# Substitutions in a minibinder against S-protein homolog 26

The binder covered a stretch of β-strands and their flanking loops on S-protein homolog 26 from Arabidopsis thaliana, a surface that mixed aromatic and aliphatic side chains with polar groups and accessible backbone. All structures were modeled, and the binding effects estimated from them have not been tested by experiment.

Target sequence: LSYKHSVWIRNFLHEKNDLIIHCKSTNHDMVYHRLHPTGSYHLLVDDDSDYFWCHLWQGPNFKHHQVFGVNHGDVWEAREDGIYFSQIKYARDLRQHVFMYGWNVPLTLSRASSLGLCCVSLSLLLSSLVLFYFYLVLVLKFIFFIMNFKNLIFICVGIFLFSL

Starting binder, 70 residues in three helices with loops: MSDDDPGALRMSRRDALNAFRSLAARRSPAIAEVIERFIEEVEASGVSPTEAEVRALFREAKAVERRERQ

Co-folded model of the target and the binder:
């Protein structure tokens, strides 16, 4: 069995609550599974054949639920505050799962999830810092150039600023 | 309300549309467009798609995927 085609879903509900899972495609119905706390479900997904989705239920009277698409290499964790995601290829390298979906909420929000918005914001901040750094370097170089003909002290100061 | 009731272990029409949206979000733009167009048609009609229509959707999406790989 290839891990390339594997999807894992795990019950990380802390209050000894069961998780009910139903995964299917148009060609396959994997029937309902009930996972006790810490239990795991292993689904085999063929990339080229089927599109699979999984429906999860938890909480009092299984009132809390969500449905989402799954792909090979996914690792999903059900927690009381939401559904967390990682990919098995990267999970060992990054060692983290990130929040992906809330319970009982529509998925009409775009591919730009709240986590995606955070990542975009961080990227923009980093880009701004890089541009600011280059601007400072250019300004210092311009000042150094202006004073080059008359001021050896300025050259020493310029070197000092760049060594910081 | 009954369309929004999660208490029965069933998938509502809204749940099915969420599944399609989630699938589209993780696909290439061409495949996502196919699925999203289908979602829009279902929302506009207000009628749940038949199993045959869903099979046709995914057959089309797979065909686009194969062309992209070539």
């Amino acid at each position: 069995l290839s891990y390339k085609h594997s999807v894992w879903i795990r019950n990380f509900l802390h209050e000894k609550n069961d998780l009910i899972i139903h995964c299917k495609s148009t060609n396959h119905d994997m029937v309902y599974h009930r996972l006790h706390p810490t239990g795991s479900y292993h689904l085999l997904v063929d990339d080229d054949s089927d599109y699979f989705w999984c429906h999860l239920w938890q909480g009092p009277n299984f009132k809390h639920h969500q449905v989402f698409g799954v792909n090979h290499g996914d690792v999903w964790e059900a927690r009381e505050d939401g559904i967390y995601f990682s990919q098995i290829k990267y999970a060992r390298d990054l060692r983290q799962h990130v929040f992906m979906y809330g319970w009982n909420v529509p998925l009409t929000l775009s591919r730009a999830s709240s986590l995606g918005l955070c990542c975009v914001s961080l990227s923009l901040l980093l880009s701004s810092l890089v541009l600011f750094y280059f601007y400072l370097v250019l300004v210092l170089k311009f000042i150094f150039f202006i004073m080059n003909f008359k001021n050896l002290i300025f050259i020493c100061v310029g070197i000092f600023l760049f060594s910081l | 309300m009954s369309d929004d009731d999660p208490g029965a272990l069933r998938m509502s029409r809204r749940d099915a549309l969420n599944a399609f949206r989630s699938l589209a979000a993780r696909r290439s733009p061409a495949i996502a467009e196919v699925i999203e167009r289908f979602i829009e048609e279902v929302e506009a009609s207000g009628v749940s798609p038949t199993e045959a229509e869903v099979r046709a959707l995914f057959r089309e999406a797979k065909a686009v995927e194969r062309r992209e790989r070539q």

Binder helix 1 lay across target W53, H55, F68 and G69 and reached the loop at P106 and L107. Helix 3 met target T26, Y51 and W53, while helix 2 formed a salt bridge to target R111. Each trial was made from and compared with the reference, the best design so far, initially the starting binder. Substituted residues below belong to the binder, and their contact partners to the target.

1. D15E/A25Q/R27A replaced D15, which lay against target H55, A25, which had no steady contact, and loop residue R27, which touched Y51 and hydrogen-bonded to N71. The set was predicted to be strongly damaging. E15 and Q25 gained hydrogen bonds to target H65 and Y101, respectively, but A27 made only a backbone bond to R111. Losing the arginine may have outweighed the gains.

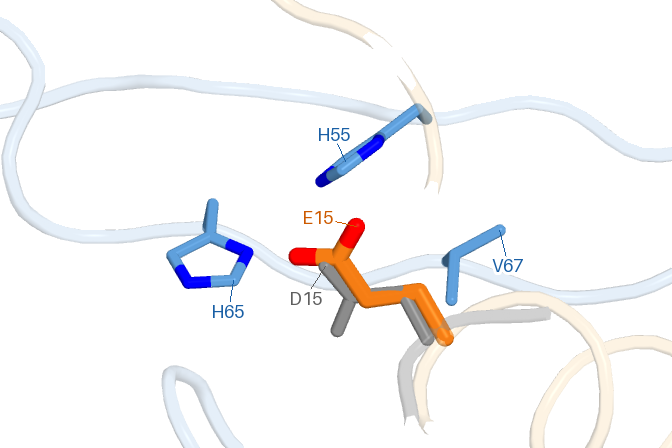
D15E with target H55, H65 and V67, the old side chain in gray, the new in orange and the target residues in blue. Throughout, dashed lines are the polar contacts of just the one model drawn; only those that persist from model to model count as bonds in the text.

2. L23H/R27F changed L23 in helix 1, which rested on target Y51 and G69, and R27, another partner of Y51. The variant was predicted to bind far worse. It could not be placed reliably, so no contacts explained the result.

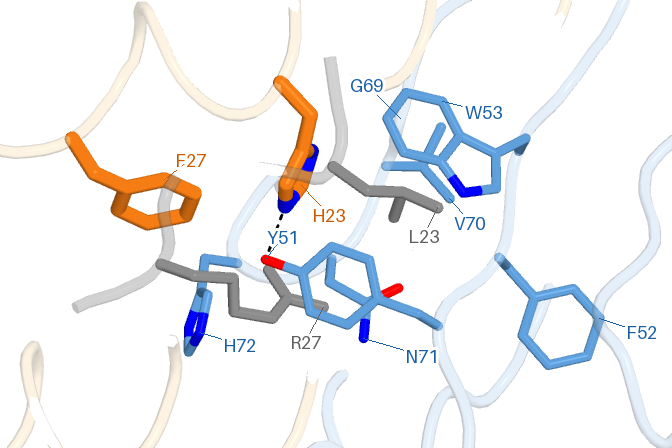
L23H/R27F with target Y51, W53, G69 and N71.

3. A19V/R27Y/F58A altered A19 on target W53, R27 on Y51 and N71, and F58 in helix 3, which spanned T26, Y51 and W53. Much worse binding was predicted. In a shifted pose, V19 added target V67, Y27 kept only Y51, and A58 kept only W53. Removing a ring that bridged both target aromatics was a plausible cause.

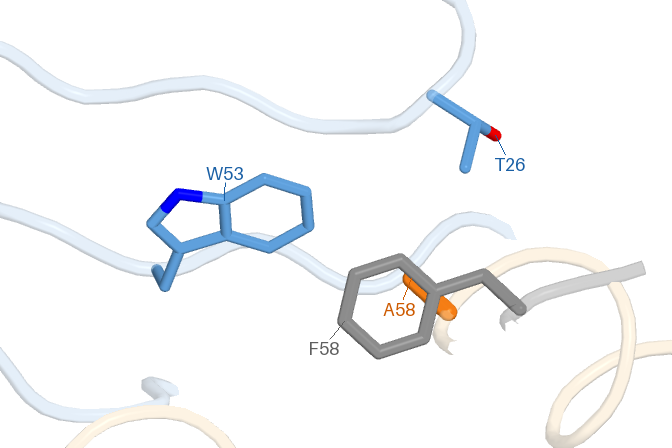
F58A with target T26 and W53, the old binder overlaid on the new pose.

4. D15Q/A25W/F58M replaced D15 beside target H55, the uncontacted A25, and F58 on T26, Y51 and W53. These substitutions were predicted to be highly damaging. No dependable pose emerged, leaving the cause unresolved.

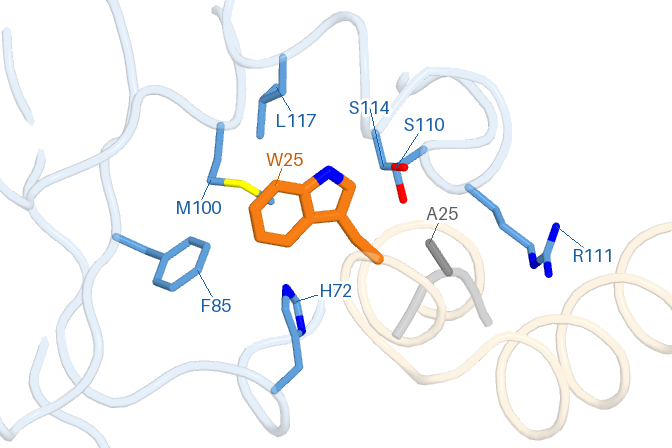
A25W with target F85, M100, S110 and R111.

5. R27T/I31V/E65I changed three neighbors of target Y51: R27 lay against it, I31 grazed it, and E65 hydrogen-bonded to it while sitting near the like-charged D48. The variant was predicted to bind much worse. Its placement was uncertain, but any relief of charge repulsion apparently failed to offset the other changes.

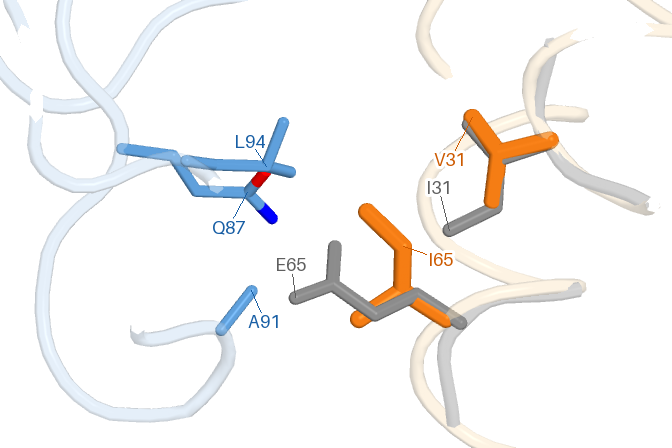
E65I/I31V with target Q87, A91 and L94, the old binder overlaid on the new pose.

6. L9F/N18Q/L23F altered loop residue L9 on target I20, Y32 and W57, N18 on P106 and L107, and L23 on Y51 and G69. The combination was predicted to be damaging. The pose shifted: F9 moved to target H22, K24 and D29, Q18 added hydrogen bonds to Q66 and the V105 backbone, and F23 added F52. Binder M11 and D15 both left target H55, but the contacts singled out no cause.

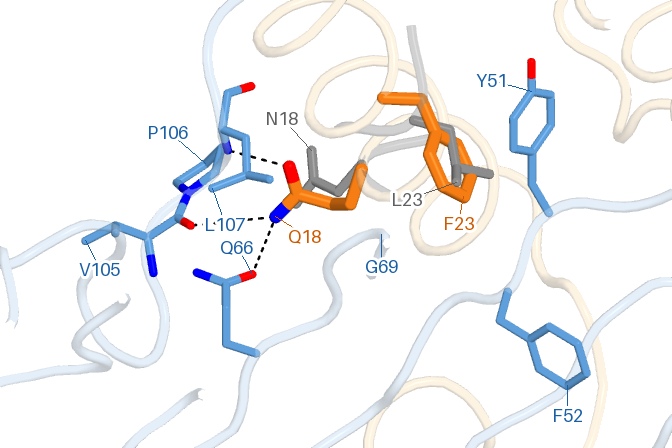
N18Q/L23F with target Y51, F52, Q66 and L107.

7. N18L/A32T replaced N18, which hydrogen-bonded to the target L107 backbone, and A32, which lightly touched R111. Binding was predicted to be far worse. T32 gained a hydrogen bond to target R111, while L18 touched only V67. A leucine side chain cannot hydrogen-bond, which probably cost helix 1 an anchor on the target loop.

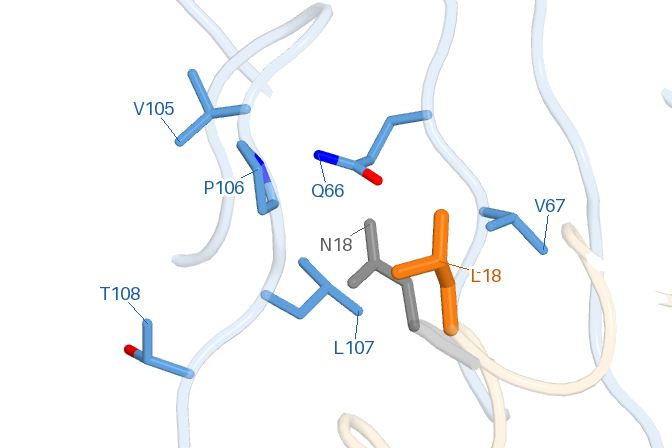
N18L with target Q66, V67, P106 and L107.

8. A19Y/V54N/R69H changed A19 on target W53, V54 on T26, and R69, which formed a salt bridge with D48. This set was predicted to be severely damaging. The model gave no reliable pose. Tyrosine may have been too large for position 19, although its effect was not isolated.

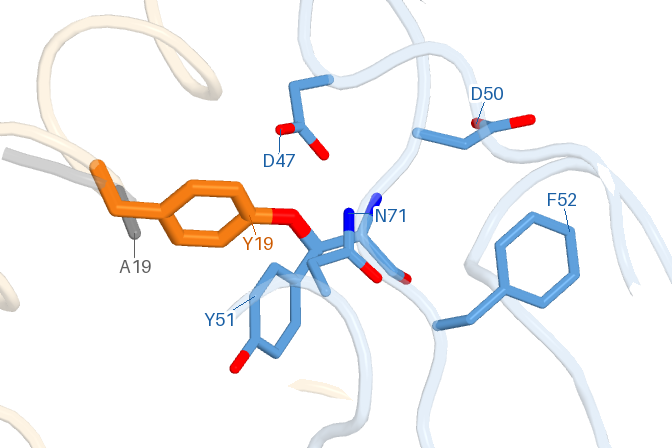
A19Y with target D50, Y51 and F52, the old binder overlaid on the new pose.

9. L23F/A25Q/I35F enlarged L23 on target Y51 and G69, the uncontacted A25, and I35 in helix 2, which scarcely reached Y51. The set was predicted to be advantageous and became the reference. F23 added target F52 and W53, F35 settled against Y51, and Q25 hydrogen-bonded to Y101. Binder N18 gained bonds to target Q66 and the V105 backbone, while binder L9 lost its original contacts. Fuller aromatic packing and the added bonds probably helped. L23F and A25Q had each appeared in a poorer variant, so the accompanying substitutions mattered.

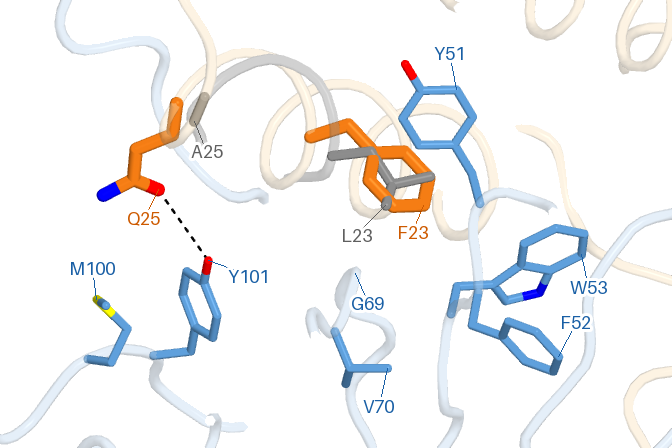
L23F/A25Q with target Y51, F52, W53 and Y101.

10. N18Y/S48A/V54I replaced N18, now bonded to target Q66 and the V105 and L107 backbone, S48, which had no steady contact, and V54, which grazed T26. The variant was predicted to bind far worse. Y18 lay against target V67, P106 and L107 without those hydrogen bonds, and A48 and I54 gained nothing. The lost bonds were the likeliest explanation.

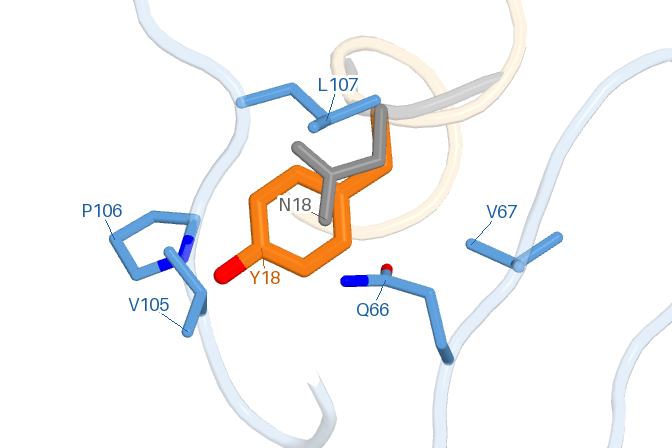
N18Y with target Q66, V67, P106 and L107.

11. D4T/A8E/I39W changed the uncontacted D4, A8, whose backbone bonded to target K24, and I39, which rested on L109. Worse binding was predicted. The pose shifted, with T4 still free, E8 brushing target W57 and N61, and W39 on C119 and V120. Binder N18 lost its hydrogen bonds, possibly because the bulky tryptophan displaced the helices.

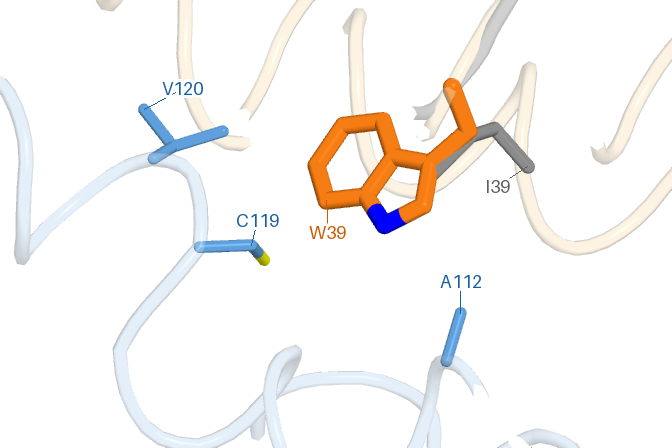
I39W with target A112, C119 and V120, the old binder overlaid on the new pose.

12. M11W/F35L/E36L altered M11 on target W53, F35 on Y51, and E36, the salt-bridge partner of R111. Together they were predicted to be strongly damaging. W11 spread over target H22, K24, W53, H55 and V67, and L36 met L109, but L35 had no steady contact. Binder R27 left target Y51, and binder N18 lost some of its bonds. The broader loop packing apparently could not replace these interactions and the salt bridge.

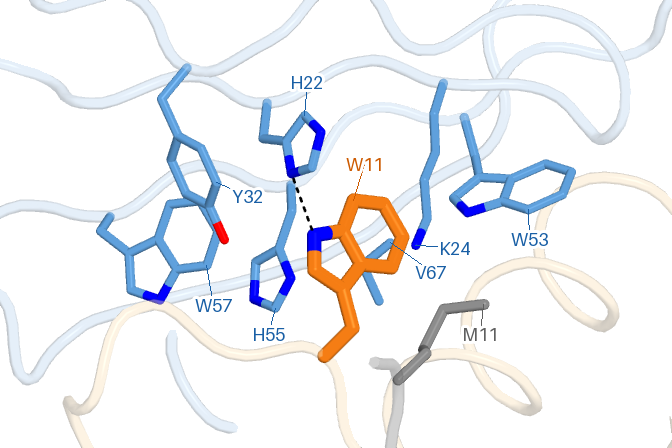
M11W with target H22, K24, W53, H55 and V67.

13. L9F/M11L changed two loop residues: L9, now only grazing target K24, and M11, which lay on W53. The variant was predicted to bind better and was carried forward as the reference. F9 and L11 both rested on target W53, and binder R10 gained contacts with target K24 and T26, although binder A19 loosened from W53. Aromatic packing by F9 may have helped here, whereas in trial 6 that ring had lain elsewhere.

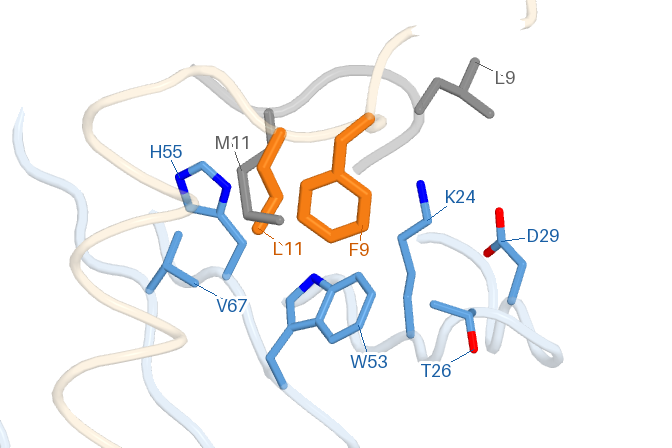
M11L/L9F with target K24, T26 and W53.

14. Q25E/F35L/A61F replaced Q25, hydrogen-bonded to target Y101, and F35 and A61, both against Y51. The set was predicted to be very damaging. No trustworthy pose was obtained, so disturbed packing around target Y51 remained only a possible explanation.

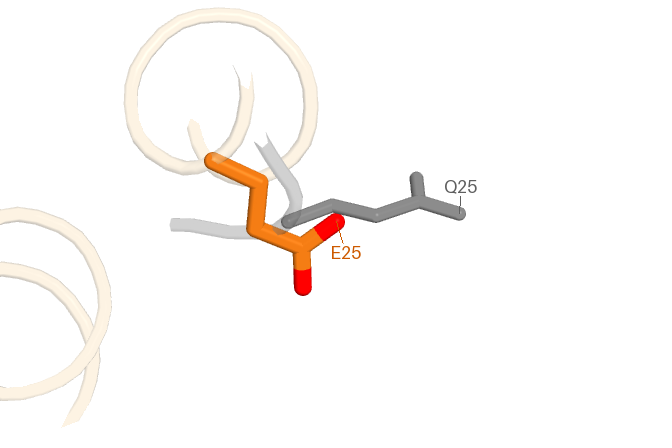
Q25E, with the old binder overlaid on the new pose and no target residue close enough to draw.

15. L11Y/F23S/F58Q changed three partners of target W53, of which F23 and F58 also touched Y51. Predicted binding was much worse. Y11 added target K24 and V67, S23 hydrogen-bonded to W53, and Q58 bonded to T26, D50 and the S49 and Y51 backbone. Binder F9 left target W53. Polar contacts seemed a poor replacement for rings covering this aromatic patch.

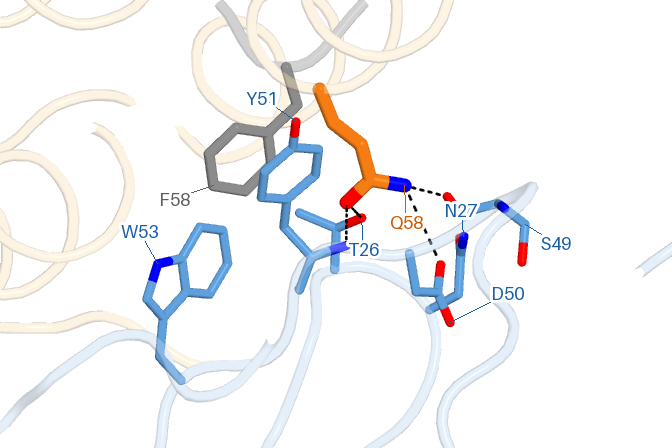
F58Q with target T26, S49, D50, Y51 and W53.

16. R14T/N18L/R21Y altered R14, bonded to the target N104 backbone, N18, bonded to Q66, V105 and L107, and R21, which lay on L107 and L109. This variant was predicted to bind far worse. In a shifted pose, T14 touched target P106, L18 touched Q66 and L107, and Y21 kept only L107. The loss of hydrogen bonds to this loop again offered a likely reason.

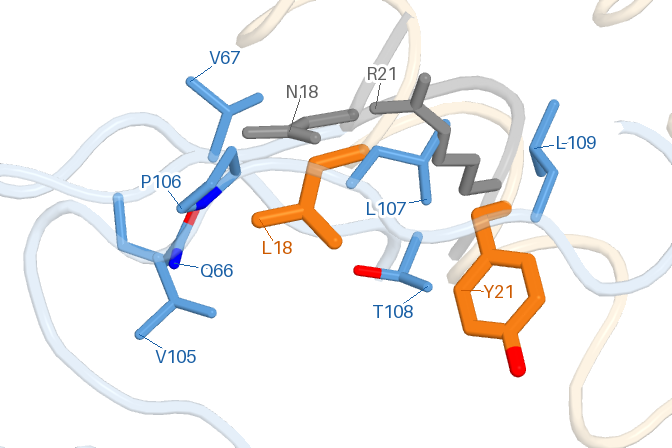
N18L/R21Y with target Q66, P106, L107 and L109.

17. N18R/R27A/F35L replaced N18, with its bonds to target Q66, V105 and L107, R27 on Y51 and N71, and F35 on Y51. The combination was predicted to be highly damaging. The binder could not be positioned with confidence, perhaps because its holds on the target loop and on Y51 were changed together.

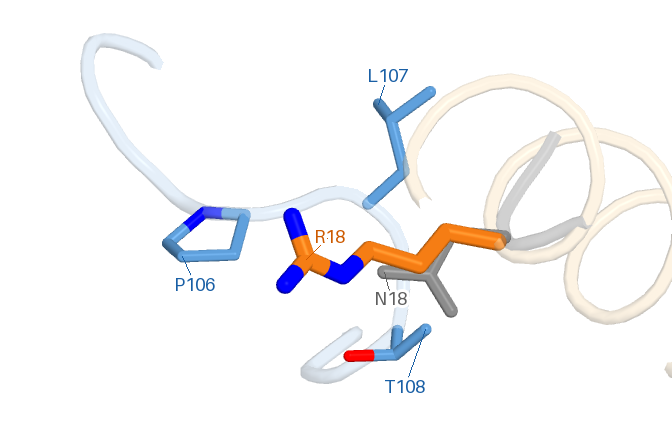
N18R with target P106, L107 and T108, the old binder overlaid on the new pose.

18. R10G/A19V/I31V changed R10, which touched target T26, W53 and the like-charged K24, A19, which grazed W53 and V67, and I31, which grazed Y51. The set was predicted to be advantageous and became the reference. G10 only brushed target K24, V19 fitted against W53 and V67, and V31 remained peripheral. Binder F9 gained target T26 and a backbone bond to K24, while binder F23 lost target F52 and W53. Relief of charge repulsion and better filling at position 19 were plausible reasons, though neither was isolated and A19V had not rescued trial 3.

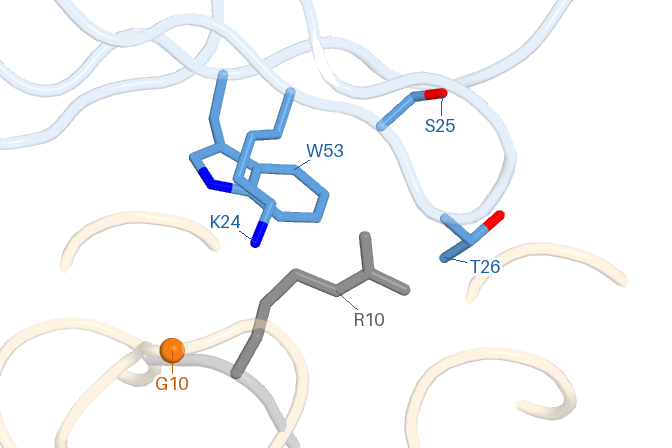
R10G with target K24, S25, T26 and W53.

The best design came from trial 18, carried L9F/R10G/M11L/A19V/L23F/A25Q/I31V/I35F, and was predicted to bind far better than the start, with a confidently modeled interface.

Final sequence: MSDDDPGAFGLSRRDALNVFRSFAQRRSPAVAEVFERFIEEVEASGVSPTEAEVRALFREAKAVERRERQ

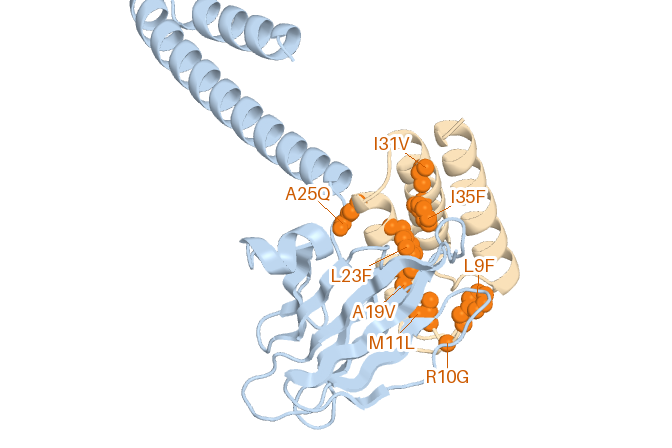
The final complex, with the target in pale blue, the binder in pale orange and side chains that differ from the start as orange spheres.

Overall, the predictions favored nonpolar cover for two target aromatics: binder F23, F35, F58 and A61 around Y51, and binder F9, L11, V19 and F58 around W53. They also favored asparagine at binder position 18, bonding to target Q66 and the V105 and L107 backbone, and arginine at 27, lying on target Y51. Polar binder side chains completed the interface, with Q25 and E65 hydrogen-bonded to target Y101 and Y51, and R26 and E36 paired with target D74 and R111, respectively.

The predictions disfavored every variant that replaced binder N18, R27 or F58, or reduced F35 to leucine. Polar residues at binder position 23, very large ones at 19 or 39, and a positive charge beside target K24 also appeared best avoided. Because substitutions were always combined, each of these preferences remained an inference.